The target was a bacterial protein annotated as containing a fluoroacetyl-CoA-specific thioesterase-like domain, and the sequence used may cover just one domain.

Target sequence: MRPGLKVGLTVDMPARVERHMKPHLQGQVKHPLYATWAMVYHMETVSRMLLAPYLEAHEEAVGGGVLVKHLRPARVGAPLHVVARLVRVRGGRVYTRTEVHSRGRKLGEGSVLQVVMTRSRFAKLLKEAR

Starting antibody Fv: VH: QVQLQESGPGLVKPSETLSLTCTVSGFGNRIGPIHWVRQAPGKGLEWLGVIFLAGETKYNTPFTSRLTISVDTSKNQFSLKLSSVTAADTAVYYCALNREFYFAHWGQGTLVTVSS VL: EIVLTQSPDFQSVTPKEKVTITCRASQSVLEDLHWYQQKPDQSPKLLIKHANQLDSGIPSRFSGSGSGTDFTLTINSLEAEDAATYYCQQQYGSPTTFGQGTKLEIK

Folding the sequences together gives this model.
């Protein structure tokens, strides 16, 4: 990883609750509300945006885990403010704390783990995943 | 506390490339998308495009063939290049930090004049 | 593209009067309409975000209202320092657009 990936680094990502970002649950619900799975998607996305500039050409990162608390609802169409803050880097493991806000209200909070490895190791994992 | 500062040559010849840099300071450890907006003398504000920290860009349709926006995250430095300029590209150019779809912080702006 | 149309283009006003500026969007932007103040030879300054949320440090004489397509910026009891050009802005749709501006001058 390139230098500059320091604890406390924070990235903001604007987003919006798109029409497809509502609960689907294989057709069981049609709430016009921001789904937890979409919040997870936003939290992973902003965490990748934080890490990506610090990956070297021979490196790749994969998701290692996500924790999420969905605290408040928002409607489809709502503007979002998605934040990732770097809290720990240890042995190729990159931990971010995430928050999602809309109009000054916190909708959720979470933690994201990303695992940095060499592209040769990633290629081996792909072969094993067959 | 966040400060944005545009820099670059104030005079550019027609058909050449306008090149500007936005340097972000006072940020602490917080970074968001950087937009470029321009204002021709006596005219309104015109959005040019945006770059996200990971390097993804979006450009306003009239500029897609001429505009390049880039970032050097190690320097907190954002660049704009506009090729094949004409007198119509004479404007004050701003960089601005976006939050939740509004521009929270603006640079002071830099005037670029396109003239022979 | 979402066109924002401000009214009026220009207004000469007396201190302590109430001033109203409107912004109409060509299609709904929900509450995602923001207002900026620009004084001569200065960069724009955020006043109001999301139609009605006053930005930190902005005097309470400024307020915003509206949703959908019709939005209003109000200055209650105008002060001399409020002489400026005001812009509305949306980023609900792509591209981001601004209104054409409303210039306020002091009589």
């Amino acid at each position: 990883m390139r230098p500059g990936l320091k604890v406390g680094l924070t990235v903001d990502m604007p987003a919006r609750v798109e029409r497809h970002m509502k609960p689907h649950l294989q057709g069981q619900v049609k709430h016009p509300l921001y789904a937890t799975w979409a919040m997870v998607y936003h939290m992973e996305t902003v965490s990748r945006m934080l890490l990506a500039p610090y990956l070297e050409a021979h490196e790749e990162a994969v998701g290692g885990g996500v924790l999420v608390k969905h605290l408040r609802p928002a409607r489809v169409g709502a503007p979002l403010h998605v934040v990732a803050r770097l809290v720990r880097v240890r042995g190729g493991r990159v931990y971010t704390r995430t928050e999602v806000h809309s109009r000054g209200r916190k909708l959720g909070e979470g933690s994201v783990l990303q695992v940095v490895m060499t592209r040769s190791r990633f290629a081996k994992l792909l072969k094993e995943a067959r | 506390q966040v400060q944005l500062q545009e820099s670059g040559p104030g005079l550019v010849k027609p058909s050449e490339t306008l090149s500007l840099t936005c340097t972000v300071s006072g940020f602490g450890n917080r970074i968001g998308p950087i937009h470029w907006v321009r204002q021709a003398p006596g005219k309104g504000l015109e959005w040019l495009g945006v770059i996200f920290l990971a390097g993804e860009t979006k450009y306003n349709t009239p500029f897609t063939s001429r505009l390049t926006i880039s970032v050097d995250t190690s320097k907190n430095q954002f660049s704009l290049k506009l090729s094949s300029v004409t007198a119509a590209d004479t404007a004050v150019y701003y960089c601005a930090l976006n939050r939740e779809f509004y521009f929270a912080h603006w640079g002071q702006g830099t005037l670029v004049t396109v003239s022979s | 593209e979402i066109v924002l149309t401000q009214s009026p283009d220009f207004q000469s006003v007396t201190p302590k009067e109430k001033v109203t500026i409107t912004c109409r969007a060509s299609q709904s932007v929900l509450e995602d309409l923001h207002w900026y103040q620009q004084k001569p030879d200065q960069s724009p300054k955020l006043l109001i975000k999301h139609a009605n949320q006053l930005d930190s440090g902005i005097p309470s004489r400024f307020s915003g209202s509206g949703s959908g397509t019709d939005f209003t910026l109000t200055i209650n009891s105008l002060e001399a320092e409020d002489a400026a050009t005001y812009y509305c802005q949306q980023q609900y749709g792509s591209p981001t657009t601004f209104g054409q501006g409303t210039k306020l001058e002091i009589k």

The site lay mainly on the target strands Gly8 to Arg16 and Gly77 to Val83, with the loop around Arg103 and a helix carrying Met49 alongside. Binder residues are labelled heavy or light and numbered sequentially along each chain; unlabelled residues are the target's. Each variant was compared with the parent, the best design up to that point. All structures and outcomes were predicted by a model, and none was checked by experiment.

## Variant 1

Aspartate went in place of heavy Glu100, which had rested against Pro79, Leu80, His81 and Ser102 and hydrogen-bonded to the Arg103 backbone. The variant was expected to be a weaker binder and was dropped. Its pose was too uncertain to interpret, so any role for aspartate's shorter reach remained a guess.

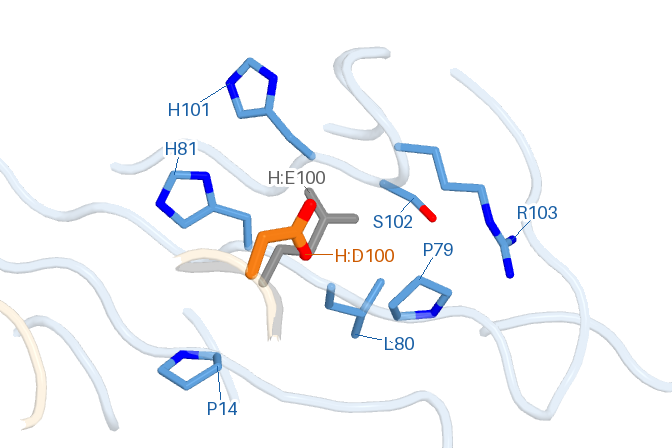
Aspartate in place of heavy Glu100 near His81, Ser102 and Arg103, with the old side chain gray, the new one orange and target residues blue. In every panel, a dashed line is a polar contact in that particular model; the text goes by what most predictions agree on, which may be fewer bonds.

## Variant 2

Aspartate in place of heavy Glu100 was paired with proline in place of heavy Ala54, which had grazed Met49. The pair was computed to be unfavorable, and the parent stayed. Again the model could not place the binder reliably, leaving no contacts to explain the result.

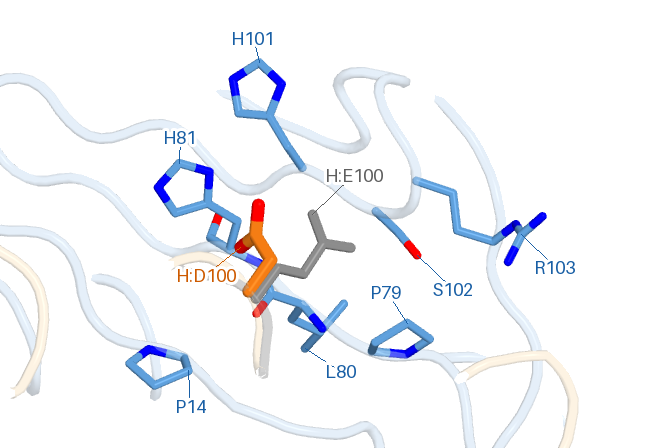
Aspartate in place of heavy Glu100, overlaid on the parent's pose near His81, Ser102 and Arg103.

## Variant 3

This variant had arginine in place of heavy Ile31, serine in place of heavy Gly32 and glutamine in place of light Leu30. The isoleucine had made backbone-to-backbone hydrogen bonds with Thr10 and Asp12, the glycine had skimmed Asp12, and the leucine had touched Gly77.

The modelled interaction got much stronger, and this became the parent. Heavy Arg31 kept the backbone bonds and leaned on Val11, heavy Ser32 hydrogen-bonded to Asp12, and light Gln30 added a hydrogen bond to the Val76 backbone. The new polar contacts plausibly helped, though no substitution could be credited alone.

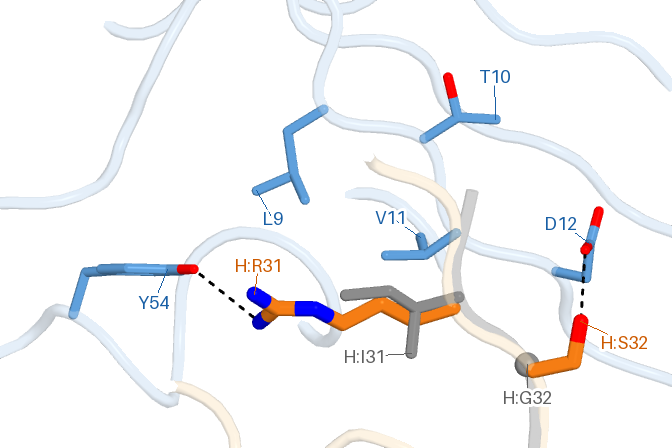
Arginine and serine in place of heavy Ile31 and heavy Gly32, beside Thr10, Val11 and Asp12.

## Variant 4

Histidine went in place of heavy Phe27, glutamine in place of heavy Asn29 and arginine in place of heavy Ser32. The phenylalanine had brushed Asp12, the asparagine had touched Leu9 and paired with the Thr10 backbone, and the serine had hydrogen-bonded to Asp12.

By the model, the variant was less likely to bind, and it was set aside. Heavy His27 had no lasting contact, but heavy Gln29 reached Gly8 and heavy Arg32 formed a salt bridge with Asp12. These contacts did not explain the decline.

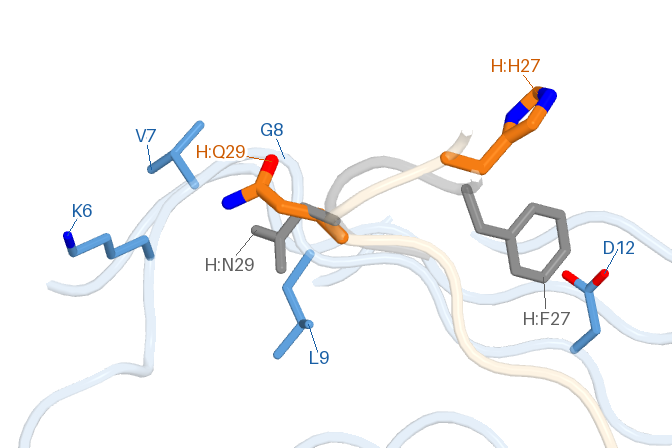
Glutamine and histidine in place of heavy Asn29 and heavy Phe27, near Gly8, Leu9 and Asp12.

## Variant 5

Leucine was tried in place of heavy Arg30, which had lain against Thr10 and formed a salt bridge with Asp12. The modelled interaction got weaker, so arginine stayed. Leucine only grazed Thr10, suggesting that this position benefited from a long, positive side chain able to reach the Asp12 carboxylate.

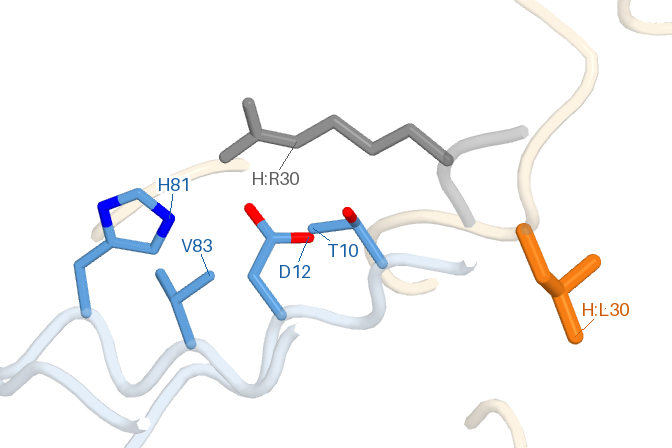
Leucine in place of heavy Arg30, near Thr10 and Asp12.

## Variant 6

Valine went in place of heavy Leu53, which had contacted Val11 and Asp12. The substitution was computed to be favorable and was carried forward. Valine kept only the Val11 contact, while heavy Ser32 settled against Asp12, light Gln30 hydrogen-bonded to Arg103 and the light Tyr92 backbone bonded to Arg16. A smaller hydrophobic side chain may have let the surrounding loops seat better.

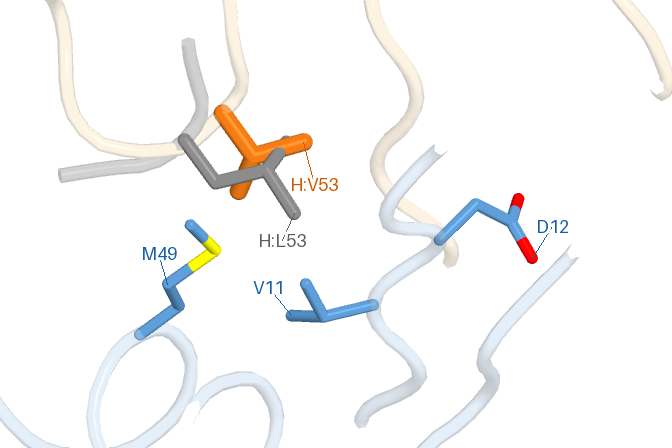
Valine in place of heavy Leu53, near Val11, Asp12 and Met49.

## Variant 7

The substitutions were asparagine in place of heavy Arg30, alanine in place of heavy Phe101 and tyrosine in place of light His50. The arginine had paired with Asp12, the phenylalanine had nestled among Pro14, Ala15, Arg16 and Pro79, and the histidine had touched Arg103.

This variant was expected to be a much weaker binder and was discarded. Light Tyr50 touched Pro79 and Arg103, but heavy Asn30 lost the salt bridge, heavy Ala101 made no stable contact, and heavy Glu100 let go of Ser102 and Arg103. Losing both the charge pair and the aromatic packing was the likely cause.

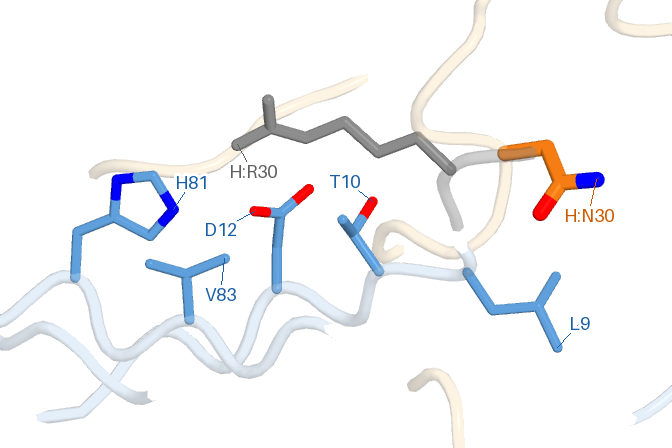
Asparagine in place of heavy Arg30, near Thr10 and Asp12.

## Variant 8

Asparagine went in place of heavy Phe52, which had rested on Pro14, and alanine in place of light Thr96, which had no regular target contact. The model made this variant more likely to bind, and it became the parent. Heavy Asn52 only brushed Met49 and light Ala96 stayed off the target, while light Tyr92 gained contact with Gly77. The contacts offered little explanation, so the benefit may have been indirect.

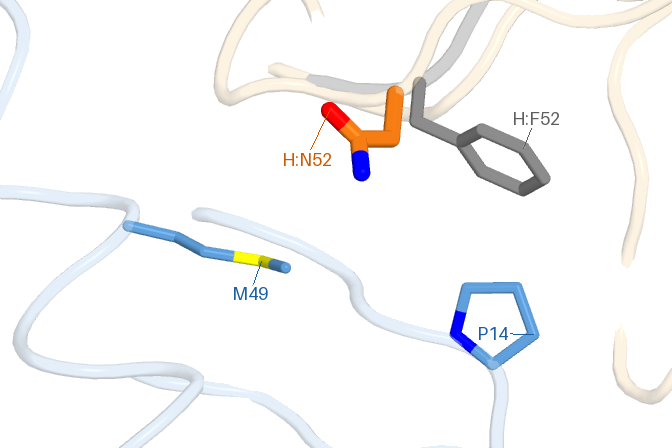
Asparagine in place of heavy Phe52, near Pro14 and Met49.

## Variant 9

Leucine went in place of heavy Asn29, the neighbor of Leu9 and Thr10, and methionine in place of light Gln30, which had touched Gly77 and bonded to the Val76 backbone. The modelled interaction stayed about the same, and the parent was kept. Heavy Leu29 held the Thr10 backbone bond and added Gly8, whereas light Met30 lost the Val76 bond. The effects may have cancelled, or both been small.

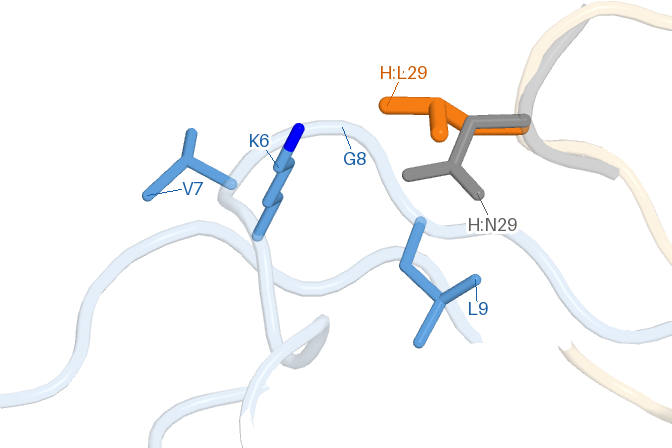
Leucine in place of heavy Asn29, near Gly8 and Leu9.

## Variant 10

This variant carried alanine in place of heavy Pro33, asparagine in place of heavy Ala54 and arginine in place of heavy Leu97. The proline had sat against Pro14 and the alanine against Met49; the leucine had no lasting target contact.

The set was computed to be unfavorable and was dropped. Heavy Ala33 lost Pro14, while heavy Asn54 still touched Met49. Heavy Arg97 formed a salt bridge with Asp12 as heavy Arg99 lost its own, so packing was apparently given up for a mere exchange of charge partners.

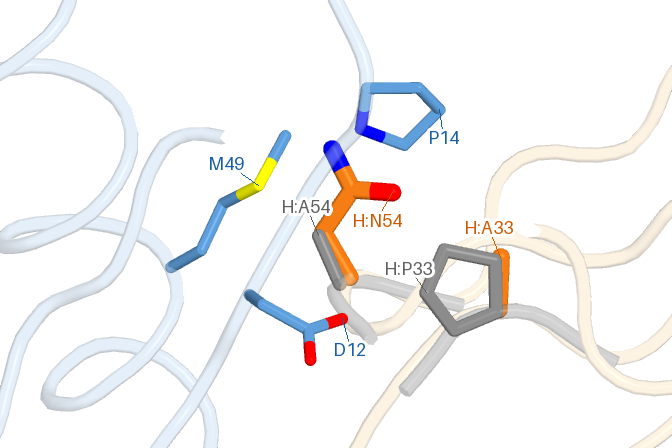
Alanine and asparagine in place of heavy Pro33 and heavy Ala54, near Asp12, Pro14 and Met49.

## Variant 11

Leucine in place of heavy Asn29 returned, with phenylalanine in place of heavy Ala54 and leucine in place of light Gln30. The old residues had contacted Leu9 and Thr10, Met49, and Val76 and Gly77, respectively.

A weaker binder was expected, and the parent stood. Heavy Leu29 again reached Gly8, and heavy Phe54 spread over Arg48, Met49 and Ala52. However, light Leu30 lacked the Val76 bond, and light Tyr92 lost its Gly77 contact and its hydrogen bond to Arg16. The light-chain losses may have outweighed the added packing.

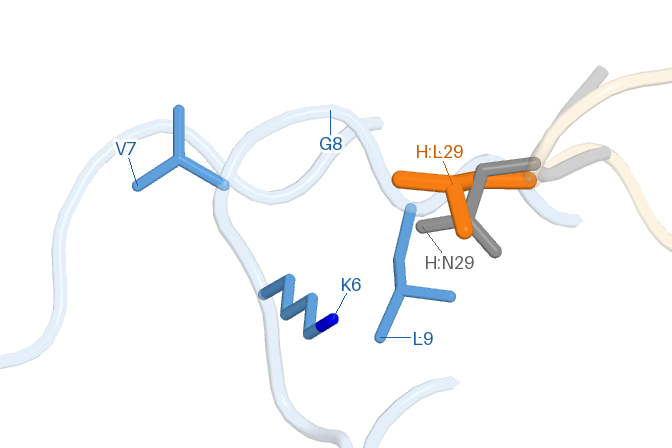
Leucine in place of heavy Asn29, beside Lys6 through Leu9.

## Variant 12

Glutamine went in place of heavy Arg31, histidine in place of heavy Glu100 and tryptophan in place of light Glu31. The arginine had made backbone bonds with Thr10 and Asp12, heavy Glu100 had engaged His81, Ser102 and Arg103, and light Glu31 had formed salt bridges with Arg75 and Arg103.

Binding was less likely by the model, and nothing was retained. Heavy Gln31 preserved the backbone bonds, but heavy His100 touched only His81 and light Trp31 merely lay against Arg103. Removing acids beside this basic patch was a plausible cause.

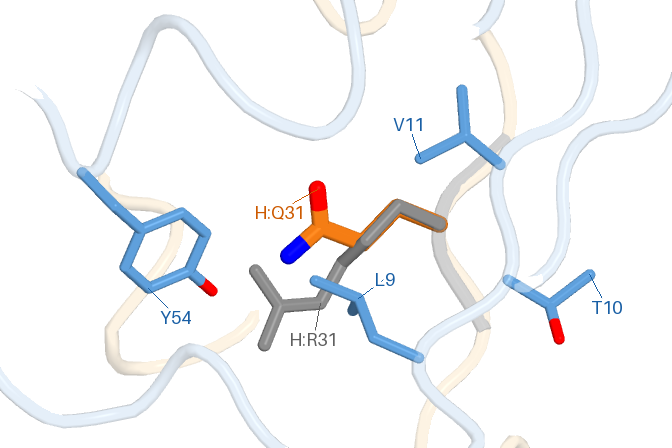
Glutamine in place of heavy Arg31, near Leu9, Thr10 and Val11.

## Variant 13

Arginine went in place of heavy Val53, which had touched Val11, and phenylalanine in place of heavy Glu100, the partner of His81, Ser102 and Arg103. The modelled interaction got far weaker, and the pair was discarded. Heavy Arg53 found no stable contact, heavy Phe100 kept only His81, and heavy Phe101 slipped off Arg16. Both substitutions seemed mismatched, with a charge replacing a hydrophobic contact and a nonpolar ring replacing a hydrogen-bond acceptor.

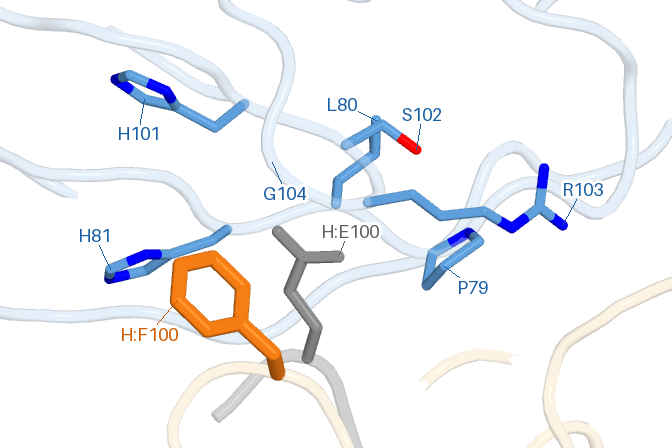
Phenylalanine in place of heavy Glu100, near His81, Ser102 and Arg103.

## Variant 14

The substitutions were phenylalanine in place of heavy Pro33, threonine in place of heavy Phe101 and asparagine in place of light Gln30. The proline had touched Pro14, heavy Phe101 had covered Pro14 to Arg16 and Pro79, and the glutamine had engaged Val76 and Gly77.

The combination was computed to be strongly unfavorable and was dropped. Heavy Phe33 reached Met13, Pro14 and Met49, but heavy Thr101 and light Asn30 made only glancing contacts, and light Asp32 lost its salt bridge with Arg16. As in variant 7, removing the heavy Phe101 ring was a likely contributor.

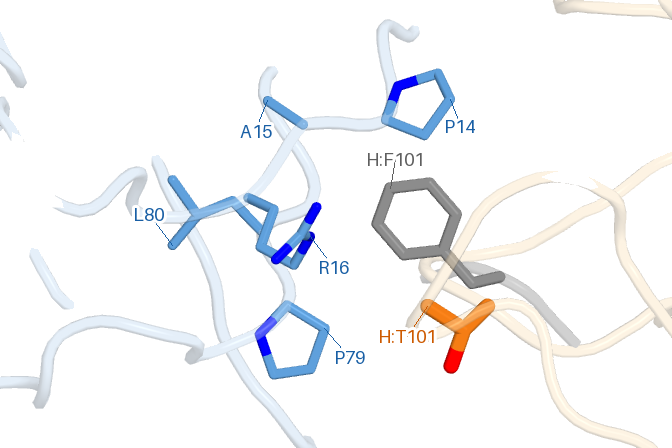
Threonine in place of heavy Phe101, near Pro14, Ala15, Arg16 and Pro79.

## Variant 15

Phenylalanine went in place of light Tyr92, which had lain against Arg16 and Gly77 and bonded to Arg16 through its backbone. By the model, binding was about as likely as before, and tyrosine stayed. These contacts all persisted, suggesting that the hydroxyl added little.

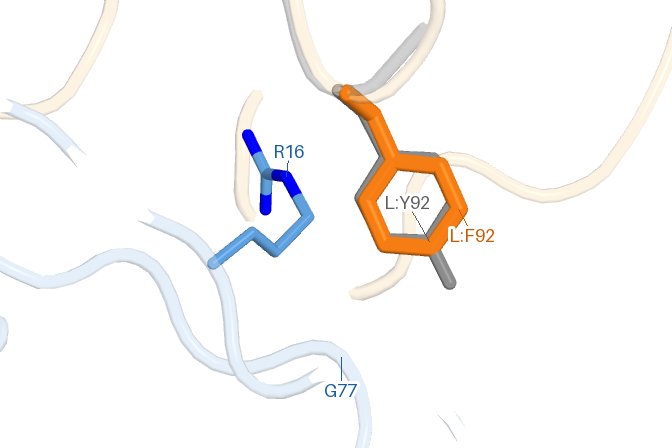
Phenylalanine in place of light Tyr92, beside Arg16 and Gly77.

## Variant 16

Aspartate in place of heavy Glu100 was combined with serine in place of light Gln30. The glutamate had contacted His81, Ser102 and Arg103, and the glutamine Val76 and Gly77.

The pair was computed to be roughly neutral and was not adopted. Heavy Asp100 kept only the Arg103 backbone bond, light Ser30 hydrogen-bonded to Arg103, and salt bridges to Asp12, Arg16 and Arg103 were lost elsewhere. The contacts did not explain why aspartate fared better than in variant 1; the serine or the altered parent may have compensated.

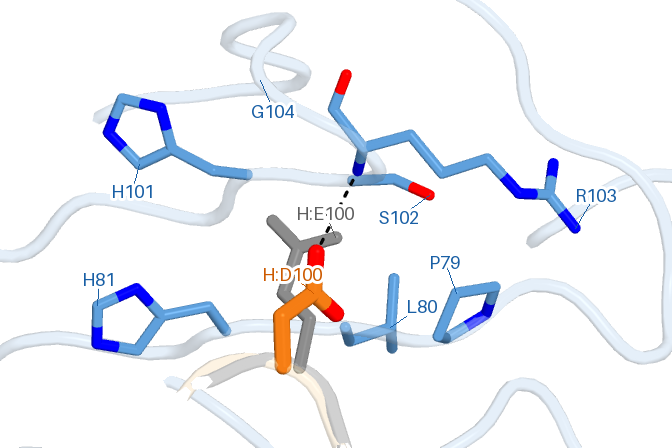
Aspartate in place of heavy Glu100, near His81, Ser102 and Arg103.

## Variant 17

Lysine went in place of heavy Arg31, the backbone partner of Thr10 and Asp12, and aspartate in place of light Glu31, which had bridged to Arg75 and Arg103. The variant was expected to bind about as well as the parent, which was retained. Heavy Lys31 kept the backbone bonds and touched Leu9. Light Asp31 bridged only to Arg103, and light-chain hydrogen bonds to the Val76 and Arg103 backbones lapsed. Conserving both charges may have limited the effect.

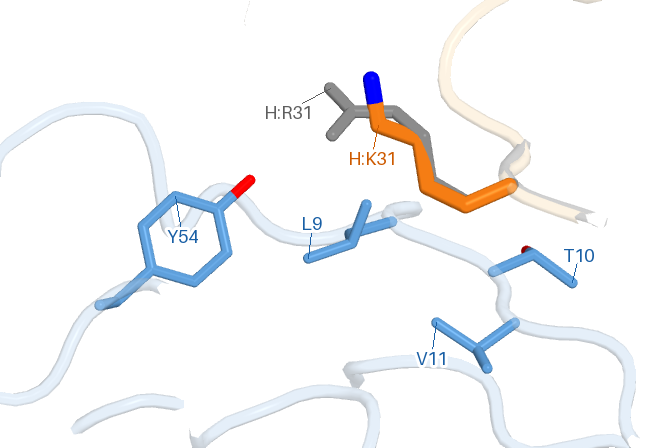
Lysine in place of heavy Arg31, near Leu9, Thr10 and Val11.

## Final design

Variant 8 was the best overall and was expected to be a much stronger binder than the start. It carried heavy Arg31, heavy Ser32 and light Gln30 from variant 3, heavy Val53 from variant 6, and its own heavy Asn52 and light Ala96.

Final sequence: VH: QVQLQESGPGLVKPSETLSLTCTVSGFGNRRSPIHWVRQAPGKGLEWLGVINVAGETKYNTPFTSRLTISVDTSKNQFSLKLSSVTAADTAVYYCALNREFYFAHWGQGTLVTVSS VL: EIVLTQSPDFQSVTPKEKVTITCRASQSVQEDLHWYQQKPDQSPKLLIKHANQLDSGIPSRFSGSGSGTDFTLTINSLEAEDAATYYCQQQYGSPATFGQGTKLEIK

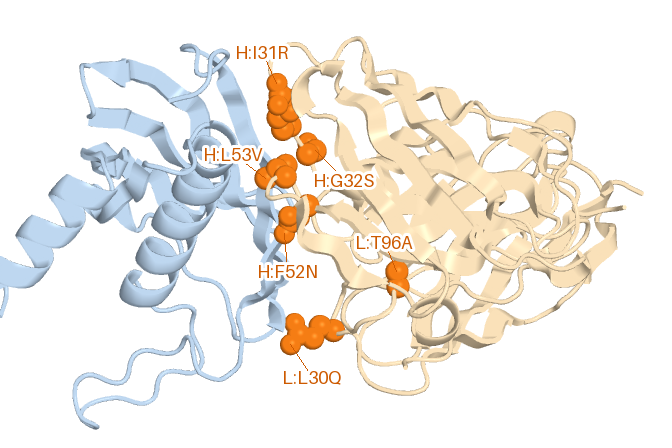
The final complex, with the target pale blue, the binder pale orange and side chains that differ from the start as orange spheres.

## What the predictions favored

The predictions favored a first heavy-chain loop that paired its backbone with Thr10 and Asp12 through heavy positions 29 and 31, a pairing that survived several side-chain changes. Asp12 was best surrounded by positive charges and a small hydrogen-bond donor, supplied by heavy Arg30, heavy Arg99 and heavy Ser32. Nonpolar contact came from a compact heavy Val53 on Val11, heavy Pro33 on Pro14, and the heavy Phe101 ring between Pro14 and Pro79, although the last two were never changed alone.

Toward Arg16, Arg75 and Arg103, the favored design offered acids at light positions 31 and 32 and an aromatic ring at light position 92. Glutamate at heavy position 100 was the most dependable partner for the Arg103 backbone. The predictions argued against removing the heavy Arg30 charge, and against combinations that shrank heavy Phe101, put a ring at heavy position 100, or placed bulky residues at heavy positions 32, 53 or 54.